Scientist: The target is a G3E family GTPase from Paenibacillus, possibly just one domain, and the binder is a nanobody. Both are numbered sequentially along the chain.

Target: MEGHHHHHEDDVRSIVLQETRPLDLEKVNRIINEWLVEHSYDLYRYKGILNVKAIKNRVVFQGVHMISGIDADREWNEGEDRTSRIVLIGRNFDEEWFRSRFSECAIKEANS

Starting nanobody: EVQLVESGGGLVQAGGSLRLSCVASGITLSNRILAWYRQPPGNERDWVATIAGSSTDYADSVKGRFTVSRDNAKNTLYLQMNSLEPEDTATYYCWDFYSNIWGQGTLVTVSS

Predicted structure:
Amino acid sequence: MEGHHHHHEDDVRSIVLQETRPLDLEKVNRIINEWLVEHSYDLYRYKGILNVKAIKNRVVFQGVHMISGIDADREWNEGEDRTSRIVLIGRNFDEEWFRSRFSECAIKEANS
Amino acid sequence: EVQLVESGGGLVQAGGSLRLSCVASGITLSNRILAWYRQPPGNERDWVATIAGSSTDYADSVKGRFTVSRDNAKNTLYLQMNSLEPEDTATYYCWDFYSNIWGQGTLVTVSS
């Protein structure tokens, strides 16, 4: 019946952002810089593998506080699941906002 | 201070060739994810080519005609453009993904 204690705003937690559509090169750069500059106090660590349109490689993104690294890893294997995933670790951050902003980086395909 | 400076643009007849250069200062281009974009007169900027590590990728419209390469010793990114067409007329920009730094652009005009 009674749930466990809830930790207050001190809790460190993680979320996973996912996007199956390829990401737009410029939008990815803009969003990552927005997160690093404007939300650095909320984010302690971040790590991800991104499927960016125009890049055949897995784009590895990681950072600790204000420091970030973005590198081209190996190329995606044929048939490999190319879902982009970022793990964000921090506290007191708006999960829905981060998910929405990440989703906006996806390339929108036109229907015929 | 970080700068990217494009050069090599000019007027060329259809079917001709040009080689564009992008010289960097303040950053080292080796191992970076770099791209060429172009902006046709009165239109939005379009992605042309990307180099990441040893991997290259191209927009469908330029595939087989354009080649992107990097000379680490000269800290220079190149775009070799062959079999030029009037629709290749645009201002060409180089871009560093990590720093989000753009060059000033170099104009390419292809006459028929």

Where is the site?

Colleague: It spans the target's helical residues L25, E26, V28, N29 and N33, strand residues N57, V59 and I70 to D73, and loop residues A54 to K56 and E75. The structures are models, so every effect on binding is a prediction.

Scientist: Take the start as the reference. One design combines I33->T in CDR1 with W95->L and F97->G in CDR3. I33 touches the target's I55, V59 and A72, W95 its L25 and N29, and F97 its L25, V28, N29 and I70. What happens?

Colleague: It is predicted to bind far worse and has no reliable pose. All three mutations remove nonpolar surface, a likely cost, though their shares can't be separated.

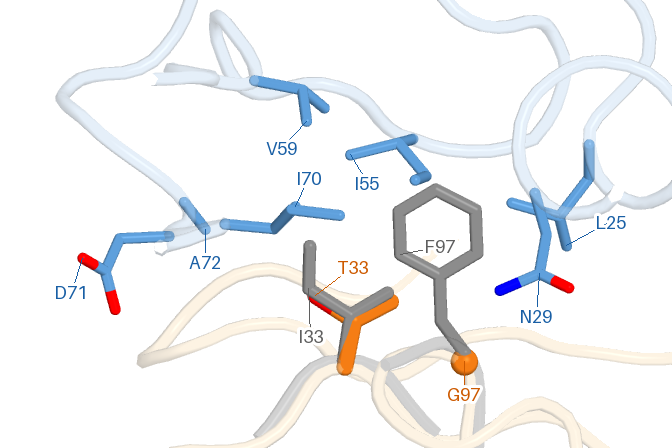
F97->G and I33->T overlaid on the reference pose near target L25, I55 and V59, with old side chains gray, new ones orange and target residues blue. In every panel, a dashed line is a polar contact in that particular model; a bond that most other predictions lack is treated as absent in the text.

Scientist: CDR3's N100 lies against the target's N29 and hydrogen-bonds to it. How does N100->M fare?

Colleague: It is a poorer predicted binder, with uncertain placement. Methionine lacks the amide, which may be what suits this polar spot.

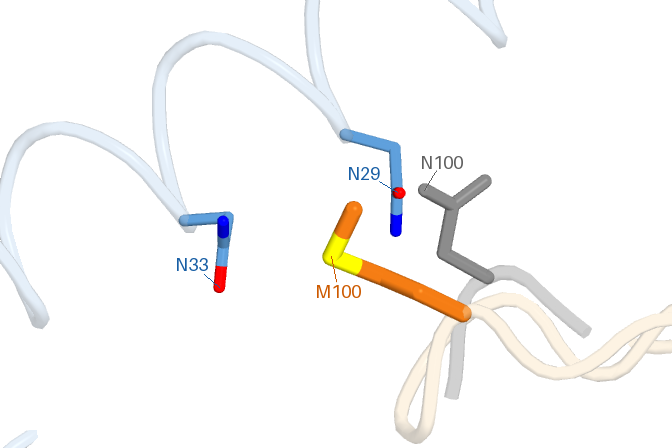
N100->M beside target N29 and N33.

Scientist: And N100->W, at that same N29 contact?

Colleague: That design is predicted to bind much worse. No dependable pose emerges, but a bulky ring may crowd the helix as well as displacing the amide.

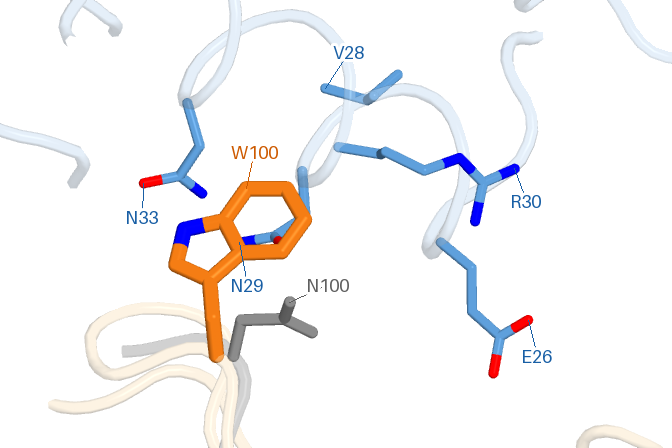
N100->W overlaid on the reference pose near target N29, R30 and N33.

Scientist: G53 in CDR2 has no steady contact with the target. What about G53->R?

Colleague: It is predicted to bind better and becomes the reference. Arginine forms a salt bridge with the target's D71, rests against A72 and hydrogen-bonds to its backbone. The long side chain apparently reaches a strand that glycine leaves unused.

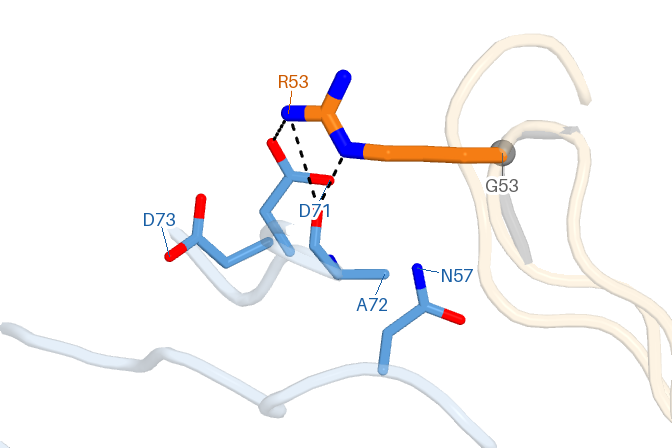
G53->R near target D71, A72 and D73.

Scientist: Then R53->K changes the residue touching D71 and A72.

Colleague: Predicted binding is about the same, so the reference keeps arginine. Lysine retains the A72 contact and backbone hydrogen bond without the salt bridge, suggesting that reaching A72 matters more than pairing with D71.

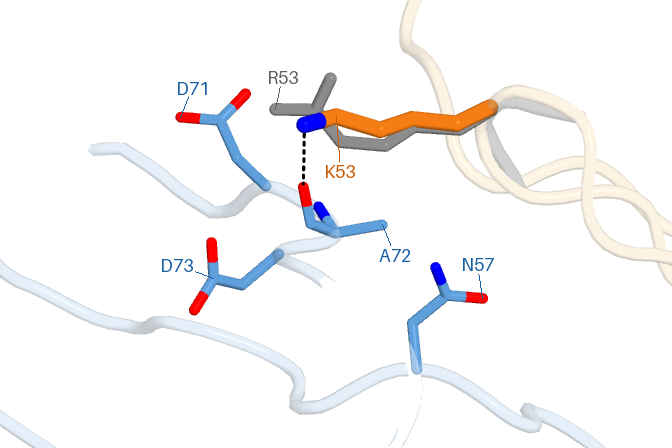
R53->K near target D71 and A72.

Scientist: What does I33->P do, where isoleucine meets the target's I55, V59 and A72?

Colleague: It makes a far poorer predicted binder, without a trustworthy pose. Proline has less reach and no backbone NH, so it could disturb both the packing and the nanobody's own strand.

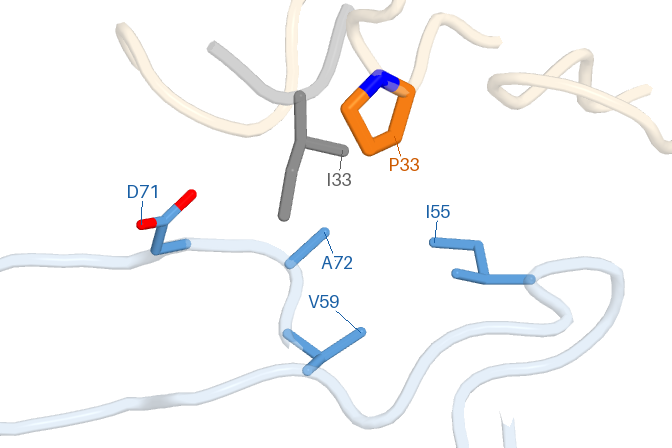
I33->P facing target I55, V59 and A72.

Scientist: Now I33->V, at that same patch, with A52->V and S55->G in CDR2. A52 grazes the target's I55, N57 and A72, while S55 hydrogen-bonds to N57 and E75.

Colleague: This combination is predicted to bind far worse, and its placement is unresolved. Glycine removes the bonding hydroxyl, and the valines may fit poorly, but no single mutation can take the blame.

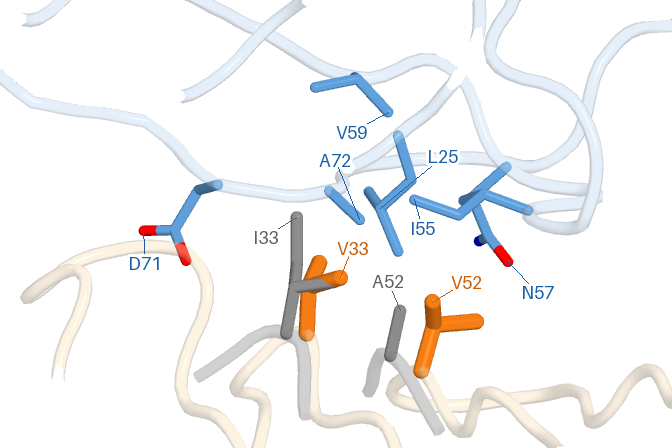
I33->V and A52->V near target I55, N57, V59 and A72.

Scientist: CDR2's D57 rests against the target's K56. How about D57->M?

Colleague: The design is a much poorer predicted binder, with no reliable pose. Losing a negative charge beside lysine could matter, although the reference shows no salt bridge there.

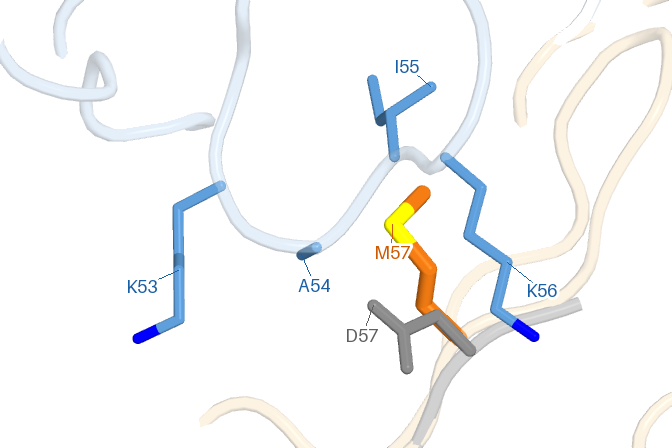
D57->M overlaid on the reference pose near target A54 and K56.

Scientist: And I33->V alone, at the I55, V59 and A72 patch?

Colleague: It is predicted to bind worse. Valine still touches I55 but loses V59 and A72, so isoleucine's extra carbon seems necessary to span the patch.

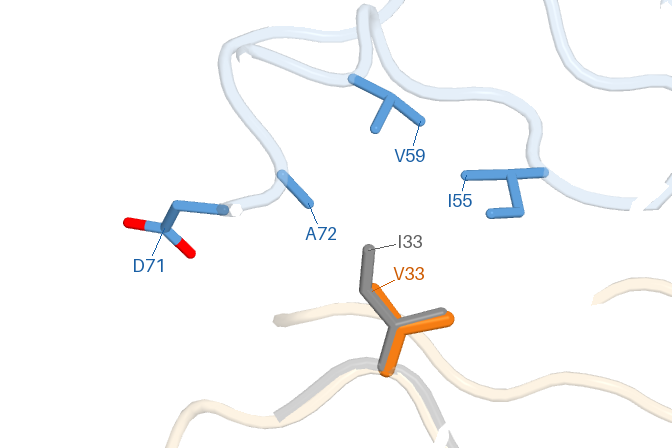
I33->V facing target I55, V59 and A72.

Scientist: Consider A52->S, F97->L and Y98->M together. A52 brushes the target's I55, N57 and A72, F97 covers L25, V28, N29 and I70, and Y98 leans on I70.

Colleague: The result is a far poorer predicted binder whose pose is uncertain. Removing two aromatic rings from CDR3 is a plausible cause, though the serine may contribute.

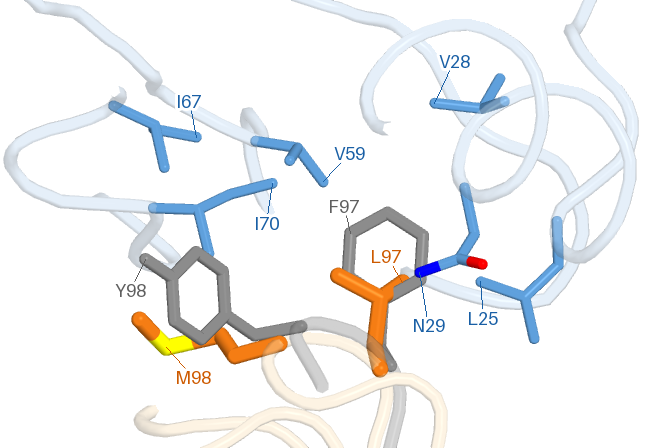
F97->L and Y98->M overlaid on the reference pose near target L25, V28 and I70.

Scientist: What about D57->Y, Y98->I and N100->Y? The old residues touch the target's K56, I70 and N29, respectively.

Colleague: Together they are predicted to bind much worse, with no dependable placement. This fits the earlier losses on replacing D57 or N100, and says little about isoleucine at 98.

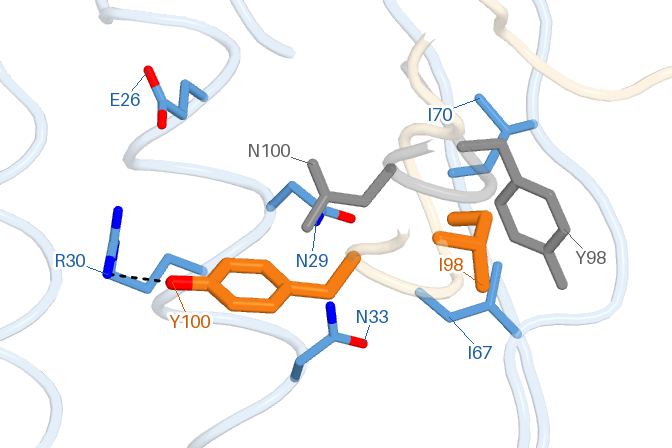
Y98->I and N100->Y near target N29, N33 and I70.

Scientist: F97->S changes only the ring lying on the target's L25, V28, N29 and I70.

Colleague: That design is predicted to bind far worse and lacks a reliable pose. A small polar side chain presumably leaves this mostly hydrophobic surface uncovered.

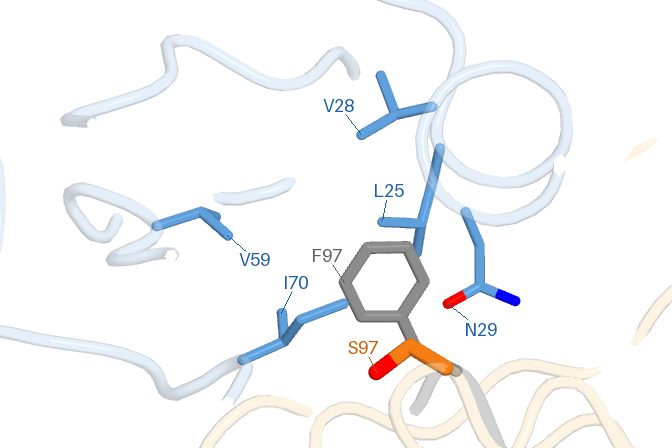
F97->S facing target L25, V28, N29 and I70.

Scientist: And F97->W, against those same residues?

Colleague: It is a better predicted binder and the new reference. Tryptophan keeps those contacts and the backbone hydrogen bond to N29, reaches I55 and V59, and adds a hydrogen bond to L25's backbone. The binder's W102 loses touch with the target's E26, but the larger ring and its NH apparently more than compensate.

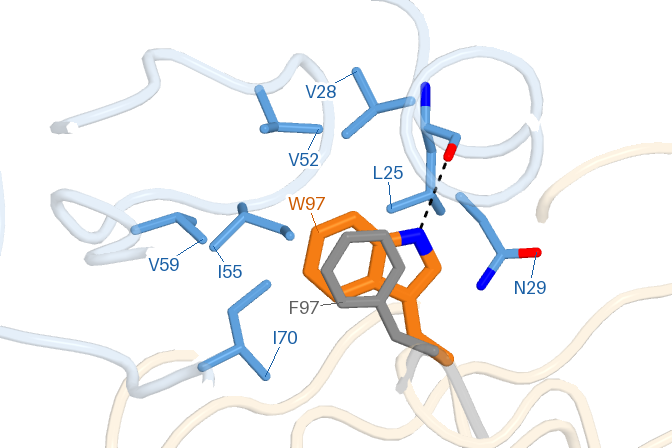
F97->W among target L25, V28, I55, V59 and I70.

Scientist: Next come R32->H, S54->E and Y98->T together. R32 and S54 have no steady target contacts, while Y98 now hydrogen-bonds to the target's S68 and touches I70.

Colleague: This design is predicted to bind better, so all three carry forward into the reference. H32 and E54 make no steady contacts either, and T98 only grazes I70. The contacts don't explain the gain, and no mutation can be singled out.

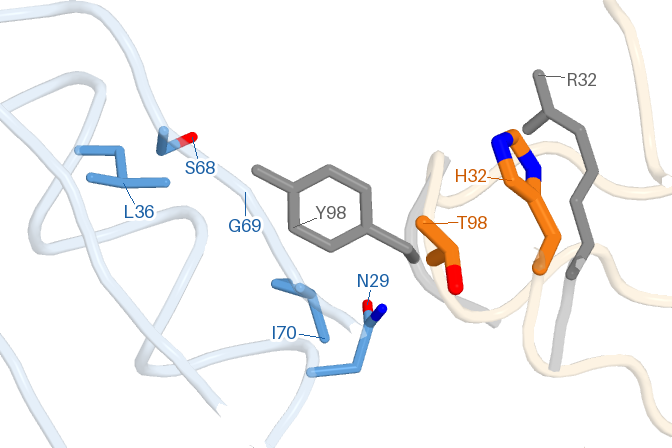
Y98->T and R32->H, with target S68, G69 and I70.

Scientist: Suppose we combine H32->R, R53->G and W97->F. H32 has no steady contact, R53 now touches the target's A72 and D73, and W97 lies between L25 and I70.

Colleague: That is a far poorer predicted binder. R32 makes no steady contact, G53 loses the A72 hydrogen bond, and F97 gives up V59 and the L25 hydrogen bond. The binder's N100 regains a hydrogen bond to N29, while W95 loses a contact with E26. The loss fits the earlier gains at 53 and 97, though position 32's share is unknown.

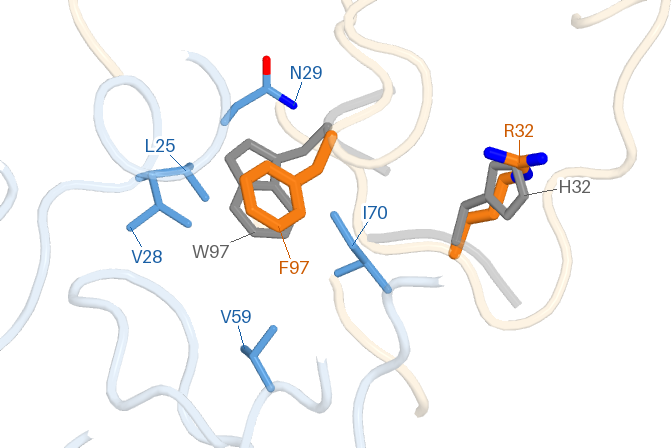
W97->F and H32->R, with target L25, V28, V59 and I70.

Scientist: N31 in CDR1 just brushes the target's D71. What does N31->L do?

Colleague: Predicted binding is essentially unchanged, and the reference stays. Leucine makes no steady contact, so this position seems peripheral.

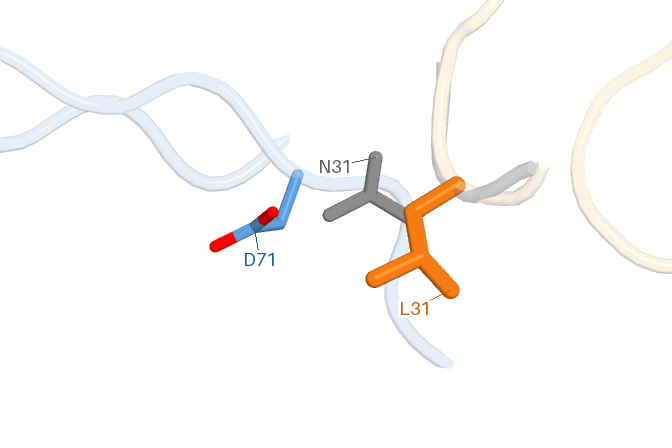
N31->L near target D71.

Scientist: Which design is best overall?

Colleague: The one carrying R32->H, G53->R, S54->E, F97->W and Y98->T. It is predicted to bind far better than the start, with a confidently modeled interface.

Its sequence: EVQLVESGGGLVQAGGSLRLSCVASGITLSNHILAWYRQPPGNERDWVATIARESTDYADSVKGRFTVSRDNAKNTLYLQMNSLEPEDTATYYCWDWTSNIWGQGTLVTVSS

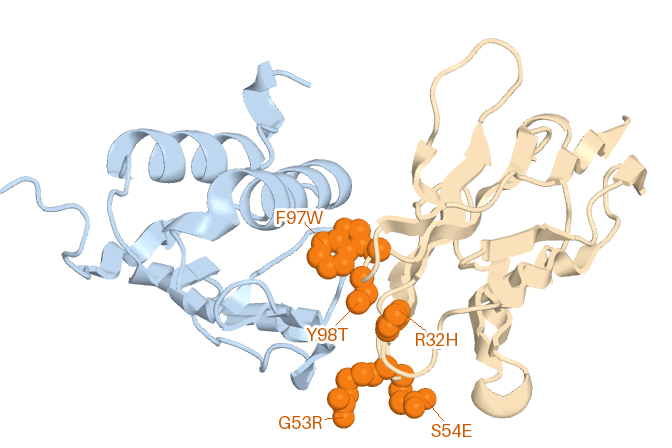
The final complex, with the target pale blue, the binder pale orange and side chains that differ from the start as orange spheres.

Scientist: So what does this target want from a binder?

Colleague: The predictions favor hydrophobic coverage surrounded by polar contacts. Binder position 97 does best with tryptophan, covering the target's L25, V28, V59 and I70 and bonding to L25's backbone. Position 33 suits isoleucine, spanning I55, V59 and A72. Position 53 favors a long donor, arginine or lysine, reaching A72's backbone.

Around these, the predictions favor keeping D57 beside the target's K56 and N100 beside N29. The model also has the binder's W95 on the helix, Y37 and R45 bonding to E26, W47 and T50 at A54, T56 at K56, and S55 bonding to N57 and E75, though none is tested alone. The mutations to avoid, by these predictions, are those that shrink 33 or 97, return 53 to glycine, or put large, mostly nonpolar side chains at 57 or 100.